# Changing a nanobody against a Bacteroidales nucleotidyltransferase domain protein

Target, a nucleotidyltransferase domain-containing protein: MNNNHYCKTNTMKPQKNEQFLKQIKDTVTKTDPSAKIYLFGSRARGDAREDSDWDFLILDRHSKIPLEIQRKYRYPLYEIEWETGQVISTVIVSESKWEDPVFQVTPFFENIKKEGIIL

Starting nanobody: QVKLEESGGGLVQAGGSLRLSCAASGRTSSIHAVGWFRQTPGKERELVAAIYILYDDTHYADSVKGRFTISRDNAKSTVYLQMNSLKPEDTAVYYCAARLTGSSRIYWGPGTQVTVSS

Predicted starting complex, target first:
Amino acid sequence: MNNNHYCKTNTMKPQKNEQFLKQIKDTVTKTDPSAKIYLFGSRARGDAREDSDWDFLILDRHSKIPLEIQRKYRYPLYEIEWETGQVISTVIVSESKWEDPVFQVTPFFENIKKEGIIL
Amino acid sequence: QVKLEESGGGLVQAGGSLRLSCAASGRTSSIHAVGWFRQTPGKERELVAAIYILYDDTHYADSVKGRFTISRDNAKSTVYLQMNSLKPEDTAVYYCAARLTGSSRIYWGPGTQVTVSS
């Protein structure tokens, strides 16, 4: 640190974010190795504030996503929220719905294709 | 900012029941998760149960599954922990904690003692 003032340009926040994203990917992959994860929202666009939520899309291989499957993804992520103080928001969608042409014309699908970052 | 206050603790015989309340005031519309933690002297706080408002979902520690139920009264900004089939091992100070959207802070209540006698 310099001896005058803390300079914001010396903050390594992108490296901290990369460690967090790796933790998220590892956690979701441990739940199901075939799952695909996209970061979206302000964190993906690059216009997030320090306290912005982290928005993730999880694509799951099952054709139906009952609460029990959702909990398998979300319970370990809840623990990360309490540990890190970050707010983690997830949308969990089946791969068959993701591939459905009707779904592919929704604004949500278009936003993920436009701004989403696969992890 | 949010302020939390627990109530409903006390002394109870093993096998008995207690209902803890966590009353929230302040910017309660931003709360997205409320958890109950417990702590015994010399140990770190452990999560007991949580309610996740965004997903309308709950999570329980293995040690309390089937015995404890977390619930919410939206009208009163209050979260409850119903504790049934209490064991001496459940003796602890119980804290409620809240998480707000757009904040990395955890807001804690002052805690309430639960003592389960054999």

The site includes a helical face of the target, running from Arg71 to Trp82, the strand through Thr90, and nearby loops. Numbering is sequential along each chain, without an antibody scheme.

All structures and binding effects here are predictions; no binder has been made or tested. Each design modifies the best so far, the incumbent, and is compared with it.

## Y52K

Q: What does Y52K do in CDR2?

A: It ranks far lower. The binder's Tyr52 lies against target Tyr78 and hydrogen-bonds to target Trp82. Lysine yields no reliable pose, suggesting that a flexible, charged chain suits this aromatic patch poorly.

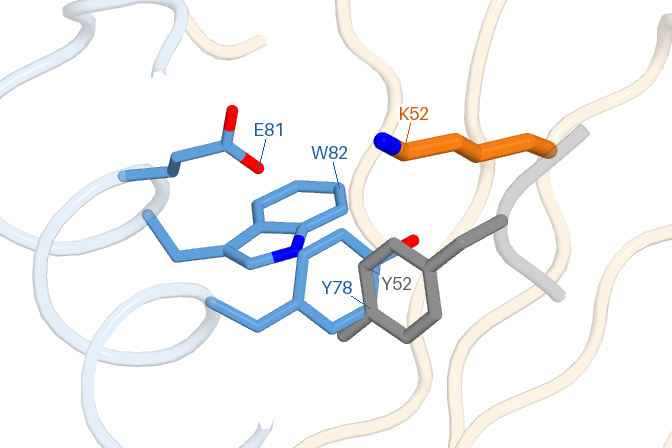
Y52K near target Tyr78, Glu81 and Trp82, with the old side chain gray, the new one orange and target residues blue. Throughout, dashed lines are the polar contacts of just the one model drawn; the description keeps to bonds found in a majority of the models.

## D57G and S103A

Q: How does D57G in CDR2 fare with S103A in CDR3?

A: The pair is strongly disfavored by the calculation, and its placement is uncertain. Binder Asp57 forms a salt bridge with target Arg71 and a hydrogen bond to target Tyr78, while binder Ser103 only grazes the target. Losing the carboxylate is the likelier cause, though neither change is isolated.

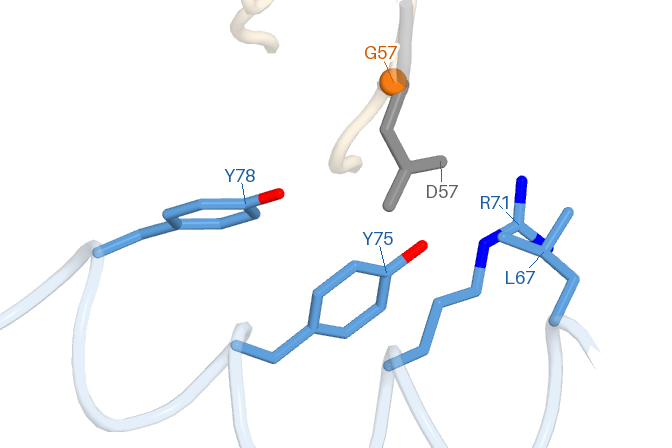
D57G overlaid on the earlier pose, near target Arg71, Tyr75 and Tyr78.

## R99P and I106F

Q: What happens with R99P and I106F in CDR3?

A: The design ranks lower, with no dependable pose. Binder Arg99 and Ile106 both rest on target Trp82, and Arg99 hydrogen-bonds to the target backbone at Glu81 and Gly85. Proline could constrain the loop, or phenylalanine could crowd it.

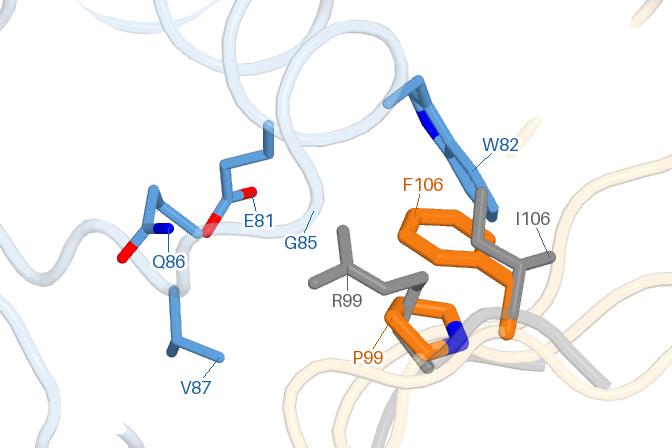
R99P and I106F overlaid on the earlier pose, near target Glu81, Trp82 and Gly85.

## Y55F

Q: What is the effect of Y55F in CDR2?

A: It is predicted to be harmful. Binder Tyr55 packs against target Arg74 and Tyr78 and hydrogen-bonds to target Thr90 and the backbone of Ile88 and Thr90. Phenylalanine lacks only the hydroxyl yet finds no convincing pose, so that group probably anchors the ring.

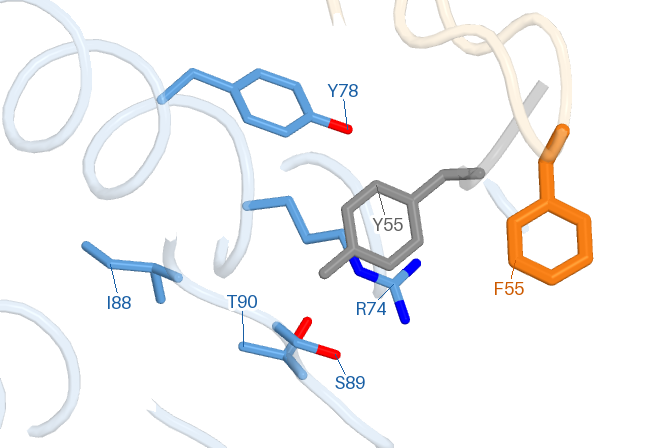
Y55F overlaid on the earlier pose, near target Arg74, Tyr78 and Thr90.

## D57W

Q: How does D57W fare in CDR2?

A: It ranks far lower and cannot be placed reliably. Tryptophan is bulky and cannot replace the binder aspartate's salt bridge to target Arg71. As with glycine, the missing charge is a plausible explanation.

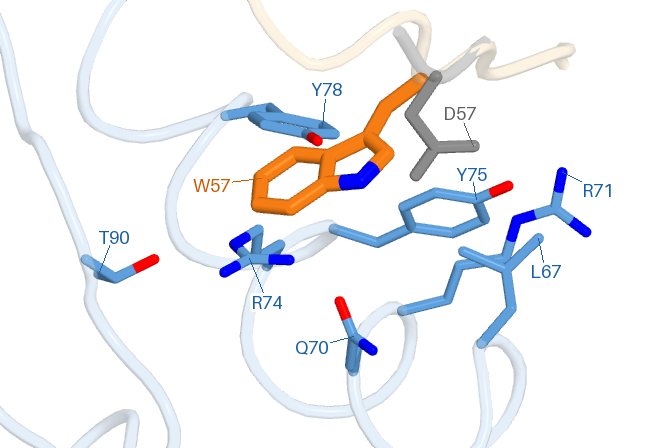
D57W overlaid on the earlier pose, near target Arg71, Tyr75 and Tyr78.

## G102R and S104A

Q: What do G102R and S104A do in CDR3?

A: The pair is favored by the calculation and becomes the incumbent. Binder Arg102 keeps glycine's backbone hydrogen bond to target Asp53, despite sitting near the like-charged target Arg49. Where binder Ser104 brushed target Gly85, alanine packs against target Asn10 and bonds to it backbone to backbone.

Binder Arg99 also trades backbone bonds at target Glu81 and Gly85 for a salt bridge with Glu81. The loop seems to resettle, but neither change can be credited alone.

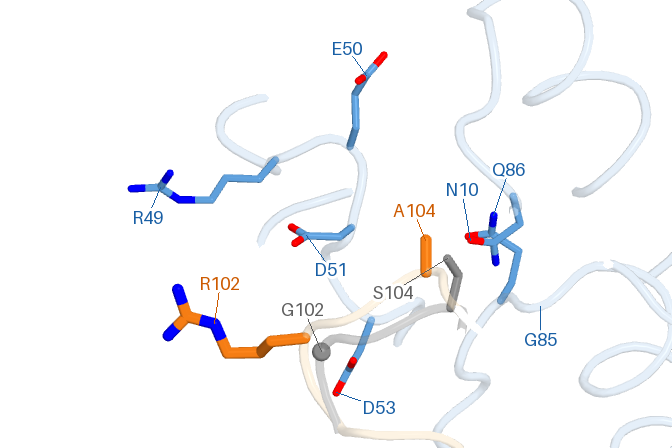
G102R and S104A near target Asn10, Arg49, Asp53 and Gly85.

## I106K

Q: What follows from I106K in CDR3?

A: The calculation strongly disfavors it, giving no trustworthy pose. Binder Ile106 sits against target Trp82 and Gly85, where partly burying a charge is probably costly.

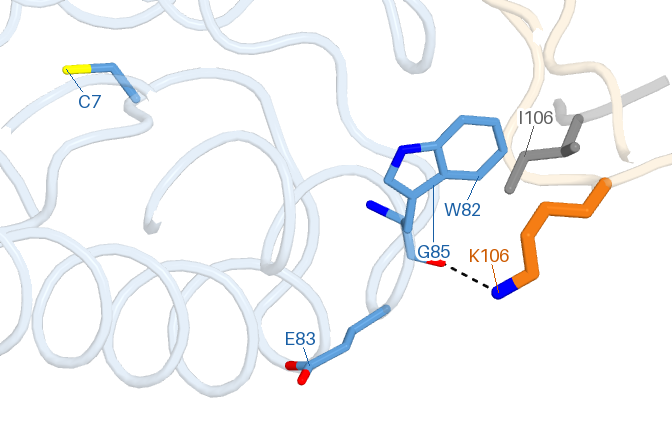
I106K near target Cys7, Trp82 and Gly85.

## I106L

Q: How does I106L compare?

A: It ranks lower. Leucine still meets target Trp82 but leaves Gly85. Binder Ala97 loses Trp82, and binder Arg99 shifts from target Glu81 to Gly85. Shape appears to matter here as well as hydrophobicity.

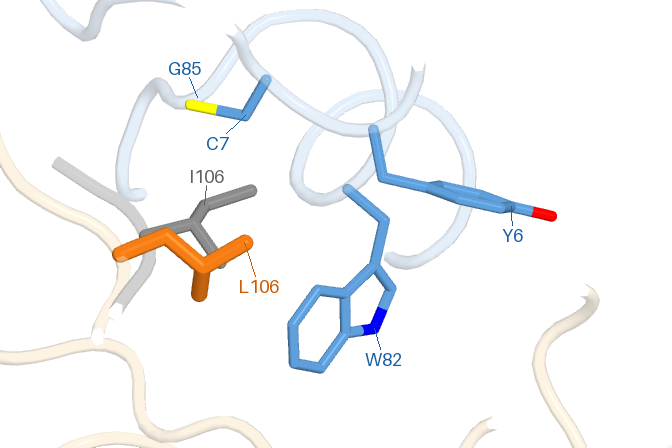
I106L near target Cys7, Trp82 and Gly85.

## R102S

Q: What does R102S do in CDR3?

A: It is predicted to be harmful. Serine removes the like charge near target Arg49, but loses the backbone bond to target Asp53 and only skims Asp51. Binder Tyr55 also loses a hydrogen bond to target Thr90. These losses may outweigh any relief from repulsion.

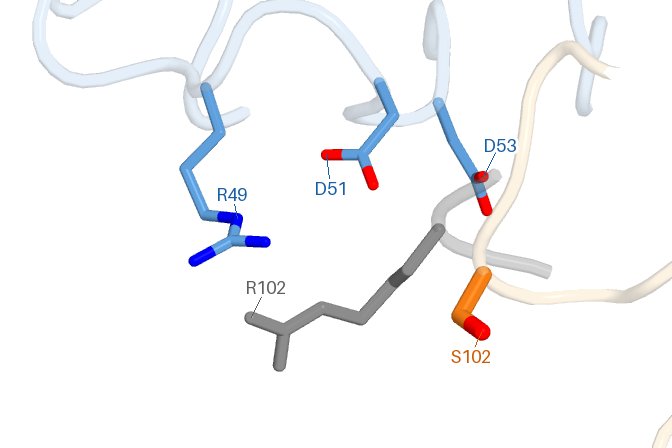
R102S near target Arg49, Asp51 and Asp53.

## Y55F with Arg102 and Ala104

Q: How does Y55F fare in the current incumbent?

A: This time it ranks far lower. The binder's ring loses its hydrogen bonds to target Thr90, leaves Arg74 and hardly reaches Tyr78. Binder Arg102 also loses its bond to target Asp53. The hydroxyl again looks like an anchor.

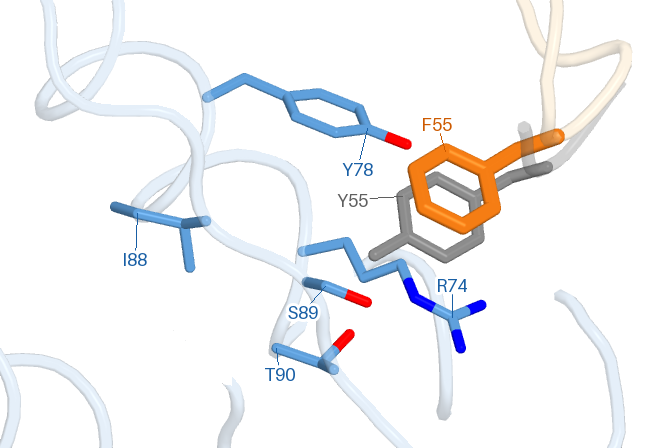
Y55F near target Arg74, Tyr78 and Thr90.

## A33I

Q: What is the effect of A33I in CDR1?

A: It is strongly disfavored by the calculation. Isoleucine packs against target Trp82, which alanine only grazes, but the binder loses Arg99's salt bridge to target Glu81 and Arg102's bond to target Asp53. The added bulk may displace CDR3.

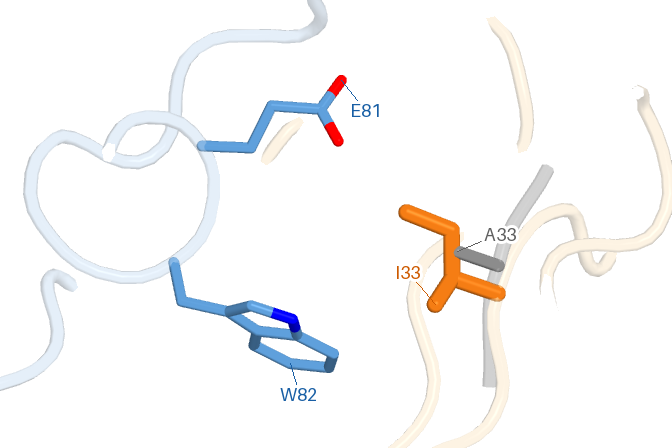
A33I near target Glu81 and Trp82.

## R99S

Q: What happens with R99S in CDR3?

A: The design ranks far higher and becomes the incumbent. Serine gives up arginine's salt bridge to target Glu81 and its bond to the Gln86 backbone, making only slight contact with target Trp82 and Val87.

Binder Ala33 now packs on Trp82 while Ala97 loses it, and binder Arg105 gains a backbone-to-backbone bond with target Gly85. Arginine's length may have kept the loop from seating well.

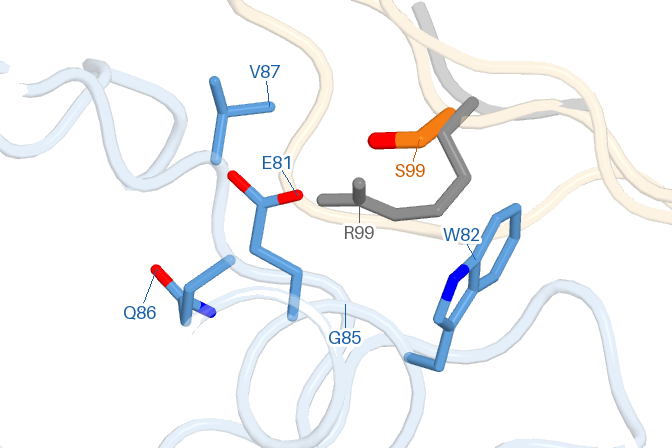
R99S near target Glu81, Trp82, Gln86 and Val87.

## R102G

Q: How does R102G fare in CDR3?

A: It is predicted to be harmless but no improvement, so the incumbent stays. Glycine keeps the backbone bond to target Asp53 that serine lost, suggesting that this bond matters more than the arginine side chain. It also hints that S104A drove the earlier gain, though the background now differs.

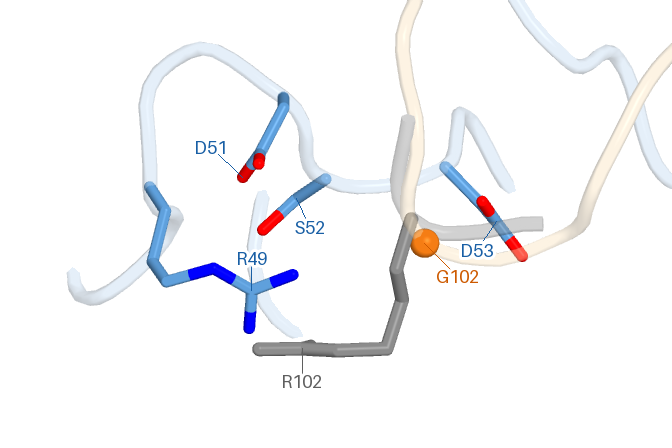
R102G near target Arg49, Asp51 and Asp53.

## Y55L

Q: What does Y55L do in CDR2?

A: The calculation strongly disfavors it. Leucine keeps the packing against target Arg74 and Tyr78 but loses the hydrogen bonds to Thr90. As with phenylalanine, a nonpolar side chain seems insufficient.

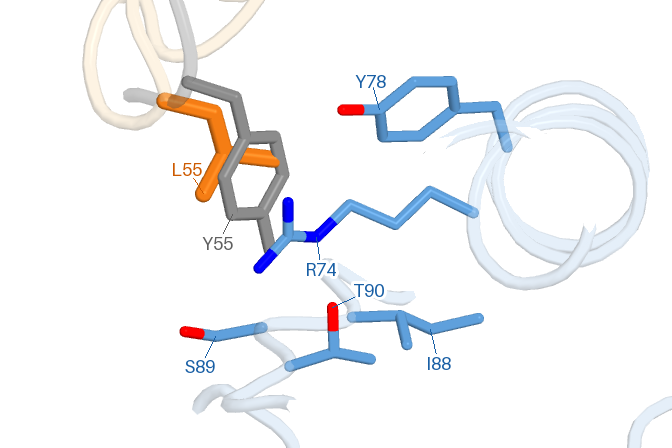
Y55L near target Arg74, Tyr78 and Thr90.

## S103R

Q: What follows from S103R in CDR3?

A: It ranks about the same and is not kept. Serine and arginine both bond to target Asp51 backbone to backbone, which may explain why the side chain makes little difference.

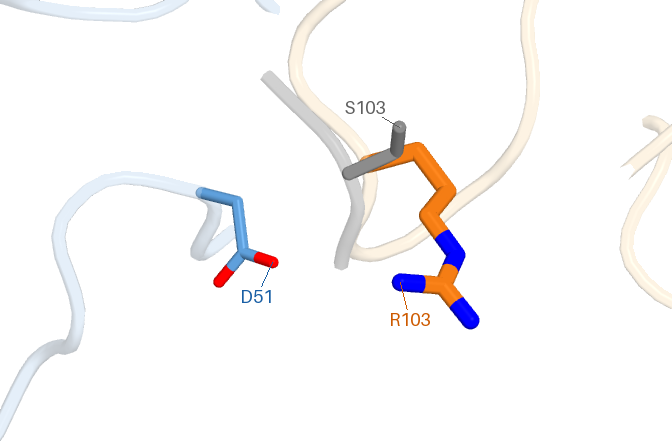
S103R near target Asp51.

## S99L

Q: How does S99L fare in CDR3?

A: It is predicted to be helpful and becomes the incumbent. Leucine packs against target Glu81, Trp82 and Gly85, where serine makes little contact. Binder Ala97 regains Trp82, and binder Asp57 regains its hydrogen bond to target Tyr78. Leucine plausibly fills the space without arginine's length or charge.

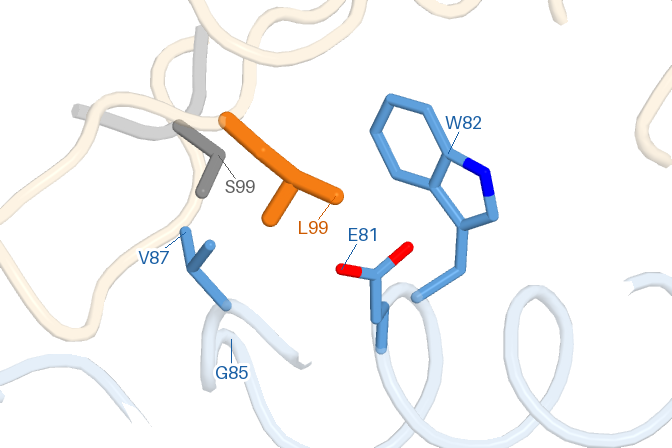
S99L near target Glu81, Trp82, Gly85 and Val87.

## The resulting nanobody

The best design carries R99L, G102R and S104A. It ranks far higher than the start, with a confidently modelled interface.

Final sequence: QVKLEESGGGLVQAGGSLRLSCAASGRTSSIHAVGWFRQTPGKERELVAAIYILYDDTHYADSVKGRFTISRDNAKSTVYLQMNSLKPEDTAVYYCAALLTRSARIYWGPGTQVTVSS

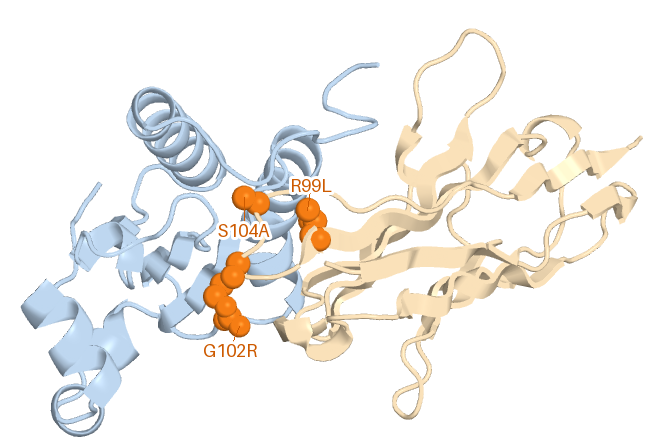
The final complex, with the target pale blue, the binder pale orange and side chains that differ from the start as orange spheres.

## What this target wants

The predictions favor a CDR2 that combines packing with polar anchors: Tyr52 against target Tyr78 and Trp82, Tyr55 bonded to target Thr90, and Asp57 paired with target Arg71.

Around target Trp82, they favor closely fitted nonpolar side chains on the binder: Ala33, Leu99 and Ile106. Binder positions 102, 103 and 105 hold target Asp53, Asp51 and Gly85 through the backbone. Arginine or glycine serves at 102, and serine or arginine at 103. Ala104, against target Asp51 in the final model, is favored only as part of a pair.

The predictions argue against lysine at binder positions 52 or 106, losing the hydroxyl at 55 or the acid at 57, isoleucine at 33, serine at 102 and leucine at 106. Even a salt bridge can be worth giving up: at binder position 99, both serine and leucine rank above arginine.